Side-chain substitutions in a nanobody modelled against a BrnT family toxin

A protein surface that mixes carboxylates with aromatic rings poses a double problem: its charged groups need polar partners once water is displaced, while its rings favor close, nonpolar cover. The site considered here is such a surface, formed mainly by β-strands and loops of a BrnT family toxin from Acidobacteriota. The target sequence may represent a single domain of the protein, and the binder is a nanobody (VHH) of 114 residues.

Target sequence: MKFEWDATNVSHIARHKVTPDEAEQALRNDPFDLCYEMVGGEERWTSIGHADNLRVLLLVWTLRGEEVVRVVTARGASKTAGRVYLREKGFGL

Starting nanobody: QVQLVETGGGLVQPGGSLRLSCTASGFSYSHGSPTWYRQAPGKQRELVAVIVGMLGDPNYTDSVRGRFTISRDNTKNMVYLQMNSLKPEDTAVYYCNVLRFGSWGQGTQVTVSS

The predicted pose of the binder on its target:
Amino acid sequence: MKFEWDATNVSHIARHKVTPDEAEQALRNDPFDLCYEMVGGEERWTSIGHADNLRVLLLVWTLRGEEVVRVVTARGASKTAGRVYLREKGFGL
Amino acid sequence: QVQLVETGGGLVQPGGSLRLSCTASGFSYSHGSPTWYRQAPGKQRELVAVIVGMLGDPNYTDSVRGRFTISRDNTKNMVYLQMNSLKPEDTAVYYCNVLRFGSWGQGTQVTVSS
């Protein structure tokens, strides 16, 4: 799995205190997909996943080509959504 | 290490049916979104059907709605596409995918012709 990062999406997720490393981890740690939609001819996925330190993130991403993921936005999940996510993953409360 | 194998394609007459299967190894379907795509020669790959997440209802592109059914069996780590009332425009290579991050398989050819 490869990721596309540029100044635009790096700075965008930085507004929500999210790093590229955290976003990549959350998408590699078997995230839950929440939504799919087509926006302007581009697939957009919304997923919830956790960084390696168990920070829970909400991510919007798309595919660029066959194997490249672009993170469109990412932010911390709400407290409620984070608790539900960690419970479903089998982590302690 | 993710491996995807599509099977069940073939040559069928218009109005016929086929059932495609997707075998996946190296991951679990339980949290991902099983998806079927198709690509006709000279065209872009298009989404055909998806189950979004653990609880999502199936979704379909308009051209197959009411004719195709996506399903999964998490105990066997299998995904299926039942295709009924097939039309010549359904002719394509069909690909399964899960979690968006795996490699693509070789696909399975579906040909609908008289």
């Amino acid at each position: 799995m490869k990721f596309e990062w540029d100044a635009t999406n790096v700075s965008h997720i930085a507004r929500h205190k999210v790093t590229p490393d955290e976003a990549e981890q959350a998408l590699r740690n078997d995230p839950f997909d929440l939504c799919y939609e087509m926006v302007g001819g581009e697939e957009r996925w919304t997923s919830i996943g956790h960084a390696d330190n168990l920070r829970v993130l909400l991510l919007v991403w798309t595919l660029r080509g066959e194997e490249v993921v672009r993170v469109v936005t990412a932010r911390g999940a709400s407290k409620t959504a984070g608790r539900v996510y960690l419970r479903e993953k089998g982590f302690g409360l | 290490q993710v491996q995807l194998v599509e099977t069940g394609g073939g040559l069928v007459q218009p109005g016929g049916s086929l059932r495609l299967s997707c075998t996946a190894s190296g991951f679990s379907y339980s949290h991902g979104s099983p998806t079927w795509y198709r690509q006709a020669p000279g065209k872009q790959r298009e989404l055909v059907a998806v189950i979004v997440g653990m609880l999502g209802d199936p979704n379909y592109t308009d051209s197959v709605r009411g004719r195709f059914t996506i399903s999964r069996d998490n105990t066997k780590n299998m995904v299926y596409l039942q295709m009924n009332s097939l039309k010549p425009e359904d002719t394509a290579v069909y690909y399964c995918n899960v979690l968006r991050f795996g490699s693509w398989g070789q696909g399975t050819q579906v040909t609908v012709s008289s």

All structures and binding effects described here are predicted by computation, and none is measured in the laboratory. Numbering runs sequentially along each chain and follows no antibody scheme. Every substitution is in the binder, and each round is compared with the parent, the best design up to that point.

In the starting model, the binder's CDR1 meets target D30, F32, D33 and W45, its CDR2 lies against target D33, C35 and W45, and its CDR3 reaches target W61. Framework residues add contacts with target Y36, E43 and E66.

Round 1 tests S33A+D57T, which scores above the starting design and becomes the parent. In CDR1, binder A33 keeps the backbone hydrogen bond to target D33 but gives up serine's additional hydrogen bond and its contact with target W45. Position 57 in CDR2 has no lasting target contact either way. Elsewhere, binder G53 gains a backbone-to-backbone hydrogen bond with target D33, binder L47 reaches target W45, and binder W104 leaves target E66. The serine hydroxyl seems dispensable, although neither substitution can be credited alone.

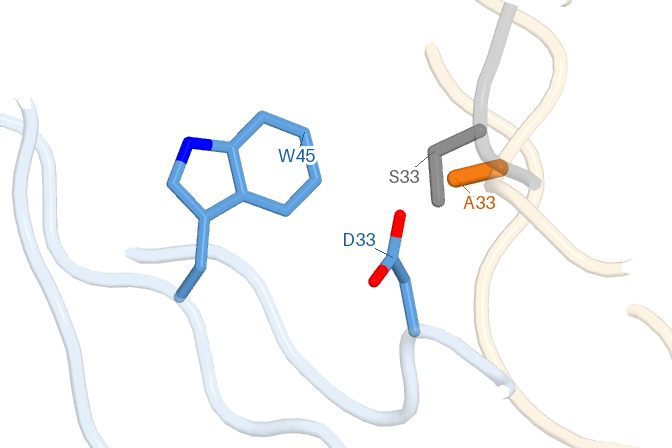
S33A beside target D33 and W45, with the old side chain in gray, the new one in orange and target residues in blue. Each close-up shows one of several predicted models, with close polar atoms joined by dashes; the discussion ignores those that don't recur across predictions.

Round 2 makes M54G, and the modelled interface deteriorates. The parent's methionine, in CDR2, rests against target F32 and V84, whereas the glycine variant cannot be placed reliably on the target. Removing this nonpolar side chain probably uncovers a hydrophobic patch and may also loosen the loop. M54 is retained.

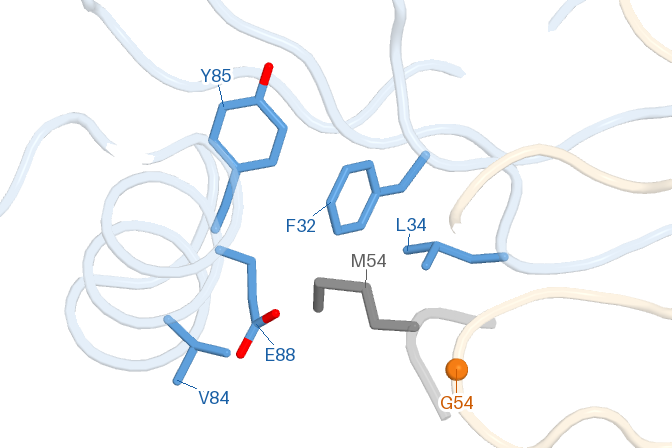
M54G with target F32, L34, V84, Y85 and E88.

In round 3, G53S+F101V scores below the parent and is dropped. Binder G53 in CDR2 supplies a backbone bond to target D33, and binder F101 in CDR3 touches target M1. The variant has no dependable binding geometry, so the fate of these contacts is unknown and the cost cannot be divided between the substitutions.

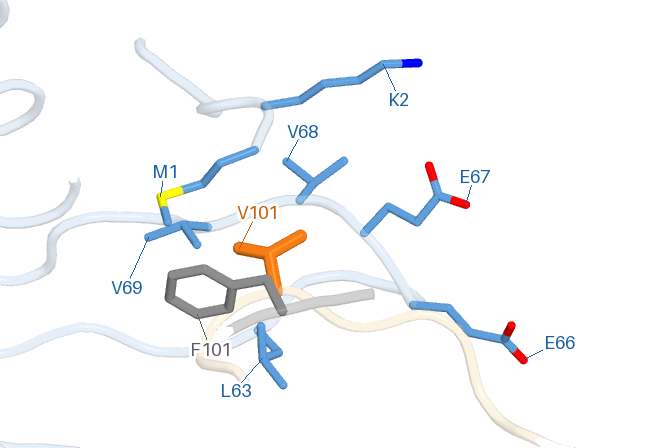
F101V among target residues including M1, L63, E66 and V69.

Round 4 introduces G32R+F101S, which scores about level with the parent and is not kept. Binder G32 in CDR1 only grazes target D30, P31 and D33, while arginine forms a salt bridge with D30. Binder S101 loses the phenylalanine's contact with target M1. The gain and loss may cancel, or both may matter little.

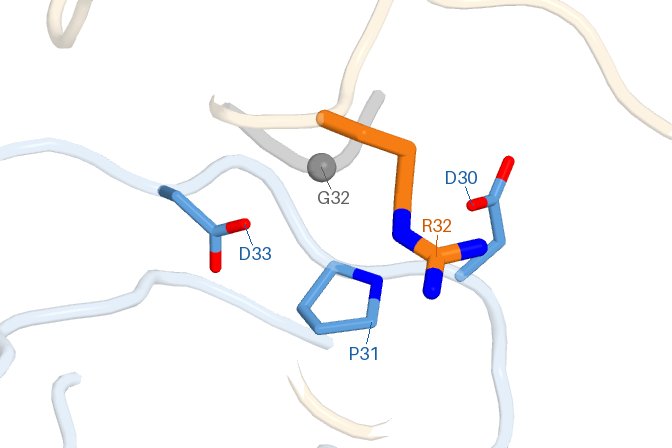
G32R near target D30, P31 and D33.

With A33L+R100H in round 5, the modelled interface deteriorates sharply, and the parent stands. Binder A33 sits directly against target D33, and R100 in CDR3 forms a salt bridge with the same aspartate. No trustworthy arrangement emerges for the variant. Leucine may crowd the aspartate, and the shorter, mostly neutral histidine is a poor replacement for arginine in an ion pair, but either change could dominate.

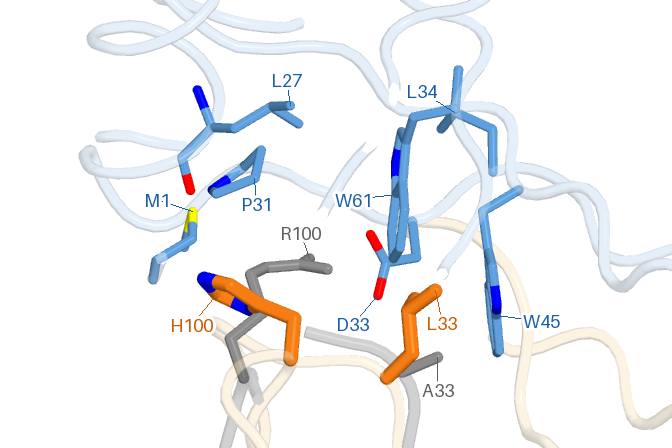
R100H and A33L laid onto the parent's pose, with target residues including D33, W45 and W61.

Round 6 combines S30K+V52I+G53R and scores below the parent, which is kept. In CDR1, binder K30 loses the hydrogen bond that serine makes to target D30. In CDR2, I52 touches target L34 and C35 just as valine does, and R53 leans on target F32 but lacks glycine's backbone bond to D33. The lost hydrogen bonds are a plausible cause, and neither added positive charge finds an acidic partner.

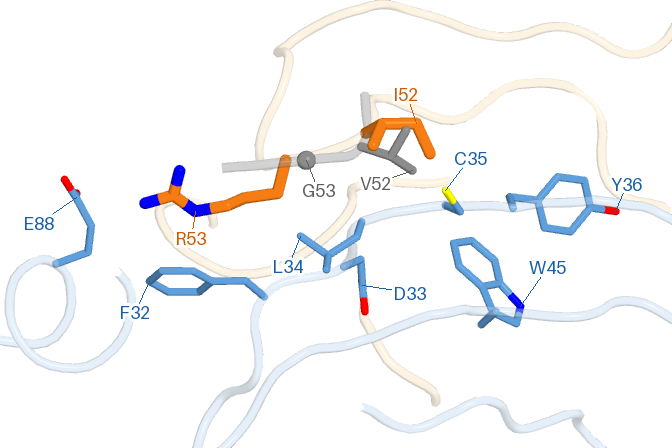
V52I and G53R with target residues including F32, D33, L34 and C35.

Round 7 brings G32E+M54Q, which scores far below the parent and is discarded. Its position on the target is too uncertain to read contacts from. Glutamate would put a negative charge where binder G32 skirts target D30 and D33, and glutamine would put a polar amide where binder M54 covers target F32 and V84. Both are chemically unpromising, though their effects are not separated.

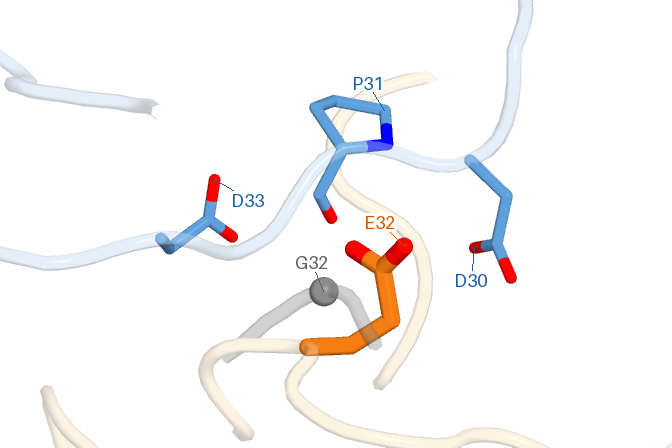
G32E near target D30, P31 and D33.

Round 8 applies H31F+T35L+G53Y, and the modelled interface deteriorates greatly, leaving the parent in place. In the parent's CDR1, H31 makes a backbone hydrogen bond to target D30 and touches D30, F32 and K89, while T35 just brushes target W45. Binder G53 bonds to the backbone of target D33. The variant settles into no credible complex, perhaps because this much added bulk keeps the two backbones apart.

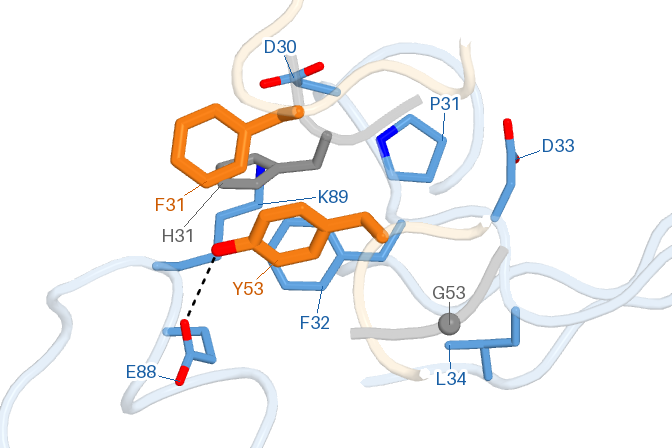
H31F and G53Y with target residues including D30, F32, D33 and K89.

Round 9 tests G32H alone; its score is essentially unchanged from the parent's, and it is not adopted. Histidine turns glycine's marginal contacts into a hydrogen bond with target D30. Binder A33 gains contact with target W45, and binder N59 with target Y36. However, binder G53 loses its bond to target D33 and binder M54 leaves target F32, so the new interactions appear to be offset.

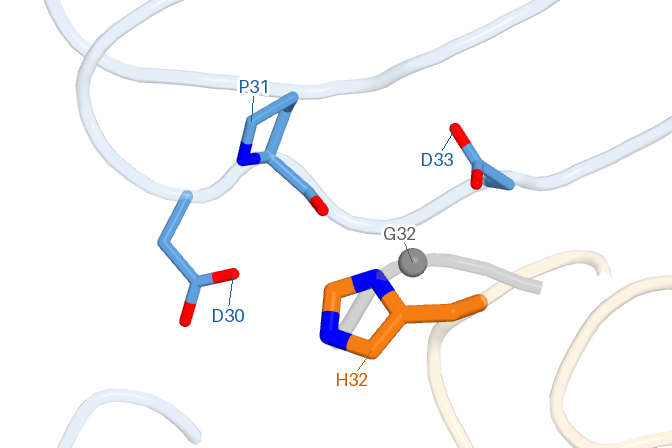
G32H near target D30, P31 and D33.

In round 10, V52T+F101T scores above the parent and replaces it. Threonine is close to valine in shape, and binder T52 preserves the contacts with target L34 and C35 while adding a hydrogen bond to the L34 backbone. Binder T101 gives up target M1. Elsewhere, binder M54 reaches target I48 and binder W104 returns to target E66. The new hydrogen bond is an attractive explanation, but V52T is not tested alone.

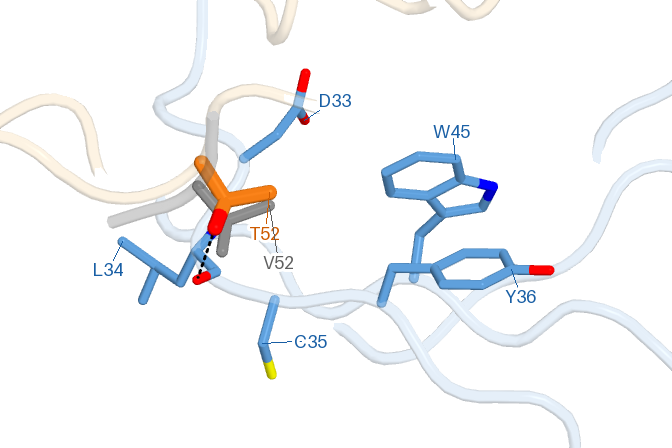
V52T with target D33, L34, C35, Y36 and W45.

Round 11 makes S30A+G53S+M54L; the modelled interface deteriorates, and the variant is set aside. Binder A30 cannot make serine's hydrogen bond to target D30, and binder H31 also loses its backbone bond there. Binder S53 keeps the main-chain bond with target D33 and adds another hydrogen bond to that backbone. Binder L54 retains target F32, L34 and E88 but not I48 or Y85. Reduced cover of this patch and weaker anchoring at D30 may outweigh the gains, which include new contacts with target Y36.

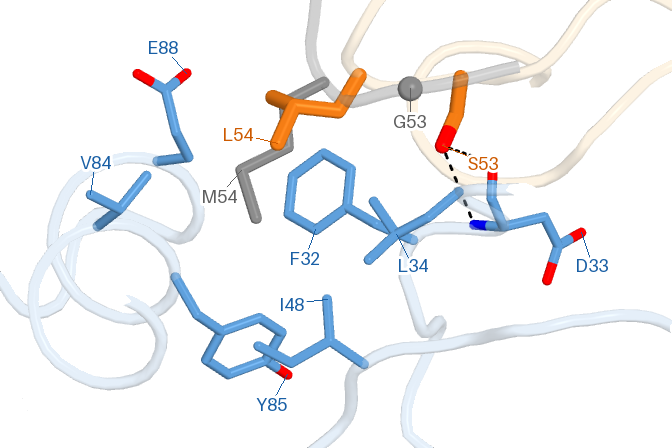
M54L and G53S with target residues including F32, D33, L34, I48 and Y85.

Round 12 introduces G32N+G53S+R100I, which falls far below the parent in score and goes no further. The parent's R100 lies against target M1, L27, W61 and V69 and pairs its charge with D33. Isoleucine can offer nonpolar contact but no salt bridge. Since the variant cannot be positioned with confidence and also replaces binder G32 and G53, arginine's share of the loss remains an inference.

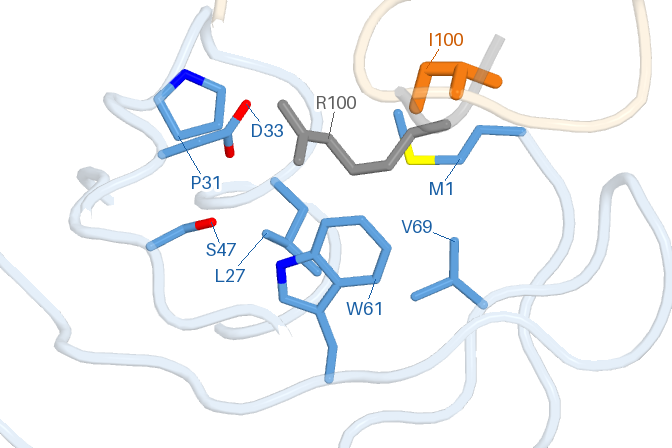
R100I laid onto the parent's pose, with target residues including M1, L27, D33, W61 and V69.

In round 13, M54Y+R100P scores below the parent and is not carried forward. Binder Y54 touches only target F32, abandoning methionine's contacts with L34, I48, Y85 and E88. Binder P100 lies against target M1, L27, P31 and W61 but cannot ion-pair with D33. The backbone bond from binder G53 to that aspartate disappears, while one from binder H31 appears. A rigid ring may fit the patch less well than methionine, and the missing charge may add to the cost.

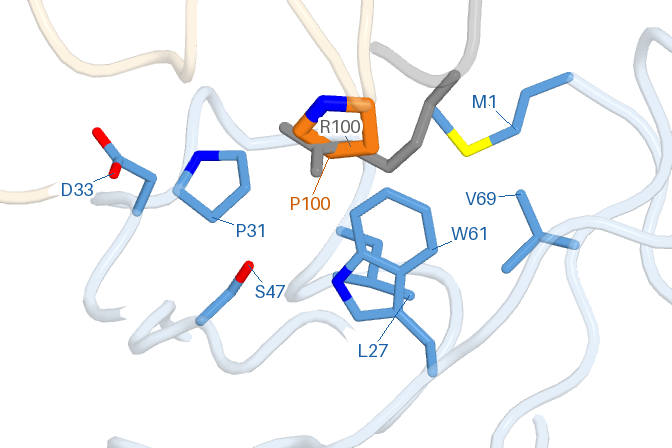
R100P with target residues including M1, L27, P31, D33 and W61.

With Y29F+G32H+L99P in round 14, the modelled interface improves, and this variant becomes the parent. Position 29 in CDR1 stays clear of the target. Binder H32 hydrogen-bonds to target D30 and the P31 backbone, where glycine makes only slight contact. In CDR3, P99 keeps leucine's contacts with target W45 and W61. Binder S30 and H31 lose their hydrogen bonds to target D30, but H31 gains a backbone bond with target D33, and binder V50 and N59 reach target Y36. Proline may stiffen CDR3; because G32H alone makes little difference in round 9, the benefit probably depends on the accompanying changes or the newer parent.

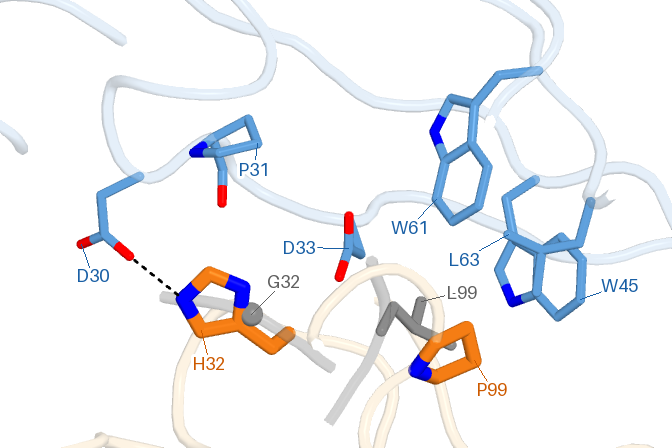
L99P and G32H with target residues including D30, P31, W45 and W61.

Round 15 tests V98H, which scores below the parent and is rejected. In CDR3, valine's faint contact with target D33 gives way to no persistent contact, while binder A33 and V50 both gain contact with target W45. The contacts do not explain the decline.

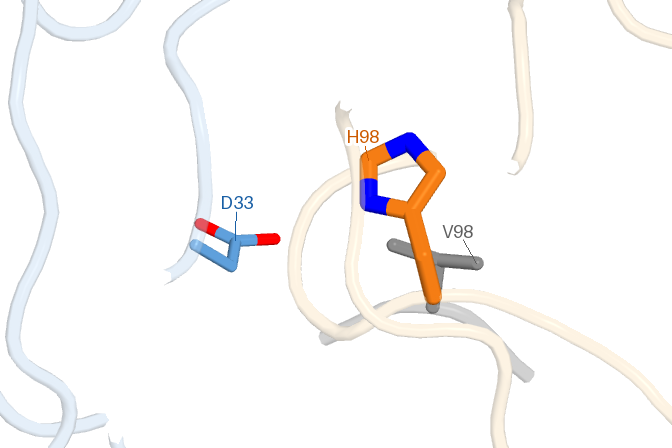
V98H near target D33.

Round 16 makes P34M, and the modelled interface improves, so the substitution is kept. Neither proline nor methionine holds any contact with the target from this CDR1 position. Its binder neighbors A33 and T35, however, now rest against target W45, and binder R45 gains contact with target E66. The effect is presumably indirect, perhaps because removing proline lets the local backbone adjust.

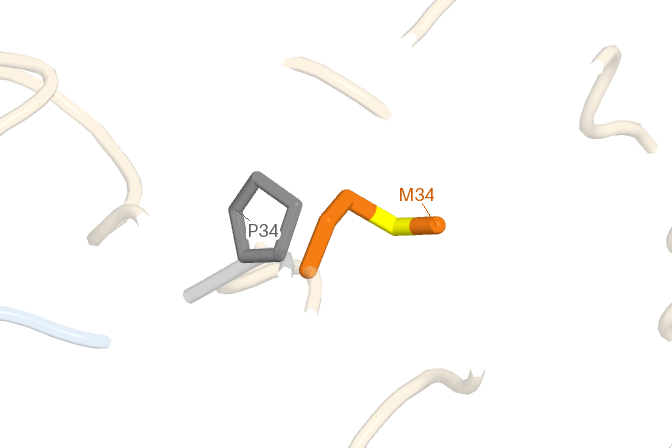
P34M, with no target residue close enough to be drawn.

The round 16 design is the best overall. It carries Y29F+G32H+S33A+P34M+V52T+D57T+L99P+F101T, scores far above the starting nanobody, and has a confidently predicted interface.

Final nanobody: QVQLVETGGGLVQPGGSLRLSCTASGFSFSHHAMTWYRQAPGKQRELVAVITGMLGTPNYTDSVRGRFTISRDNTKNMVYLQMNSLKPEDTAVYYCNVPRTGSWGQGTQVTVSS

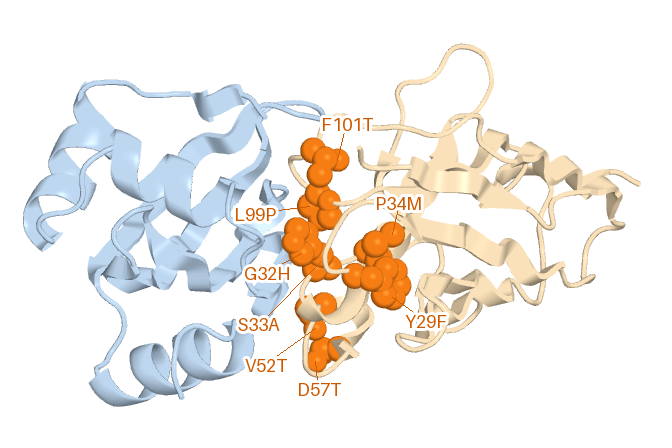
The whole final complex, with the target in pale blue, the binder in pale orange and side chains that differ from the start as orange spheres.

The predictions favor a binder organized around target D33, which in the final model bonds with the backbones of binder H31, A33 and G53 and forms a salt bridge with binder R100. They favor small residues at binder positions 33 and 53 and arginine at 100, although the alternatives are tested only in combinations. Binder position 54 does best with a long, flexible, nonpolar methionine over target F32 and L34, and threonine suits position 52 beside target L34 and C35. Binder A33, T35, V50 and P99 cover target W45 with compact side chains, while framework R45 and W104 hold target E66.

Histidine is accommodated at binder position 32, and position 101 needs no aromatic ring. The changes to avoid are glycine at 54 and histidine at 98 and, less certainly, added bulk at 33 or 53, an acid at 32, and loss of the charge at 100. An extra polar contact does not guarantee better predicted binding, and a residue away from the target, such as methionine at binder position 34, can still improve the modelled fit.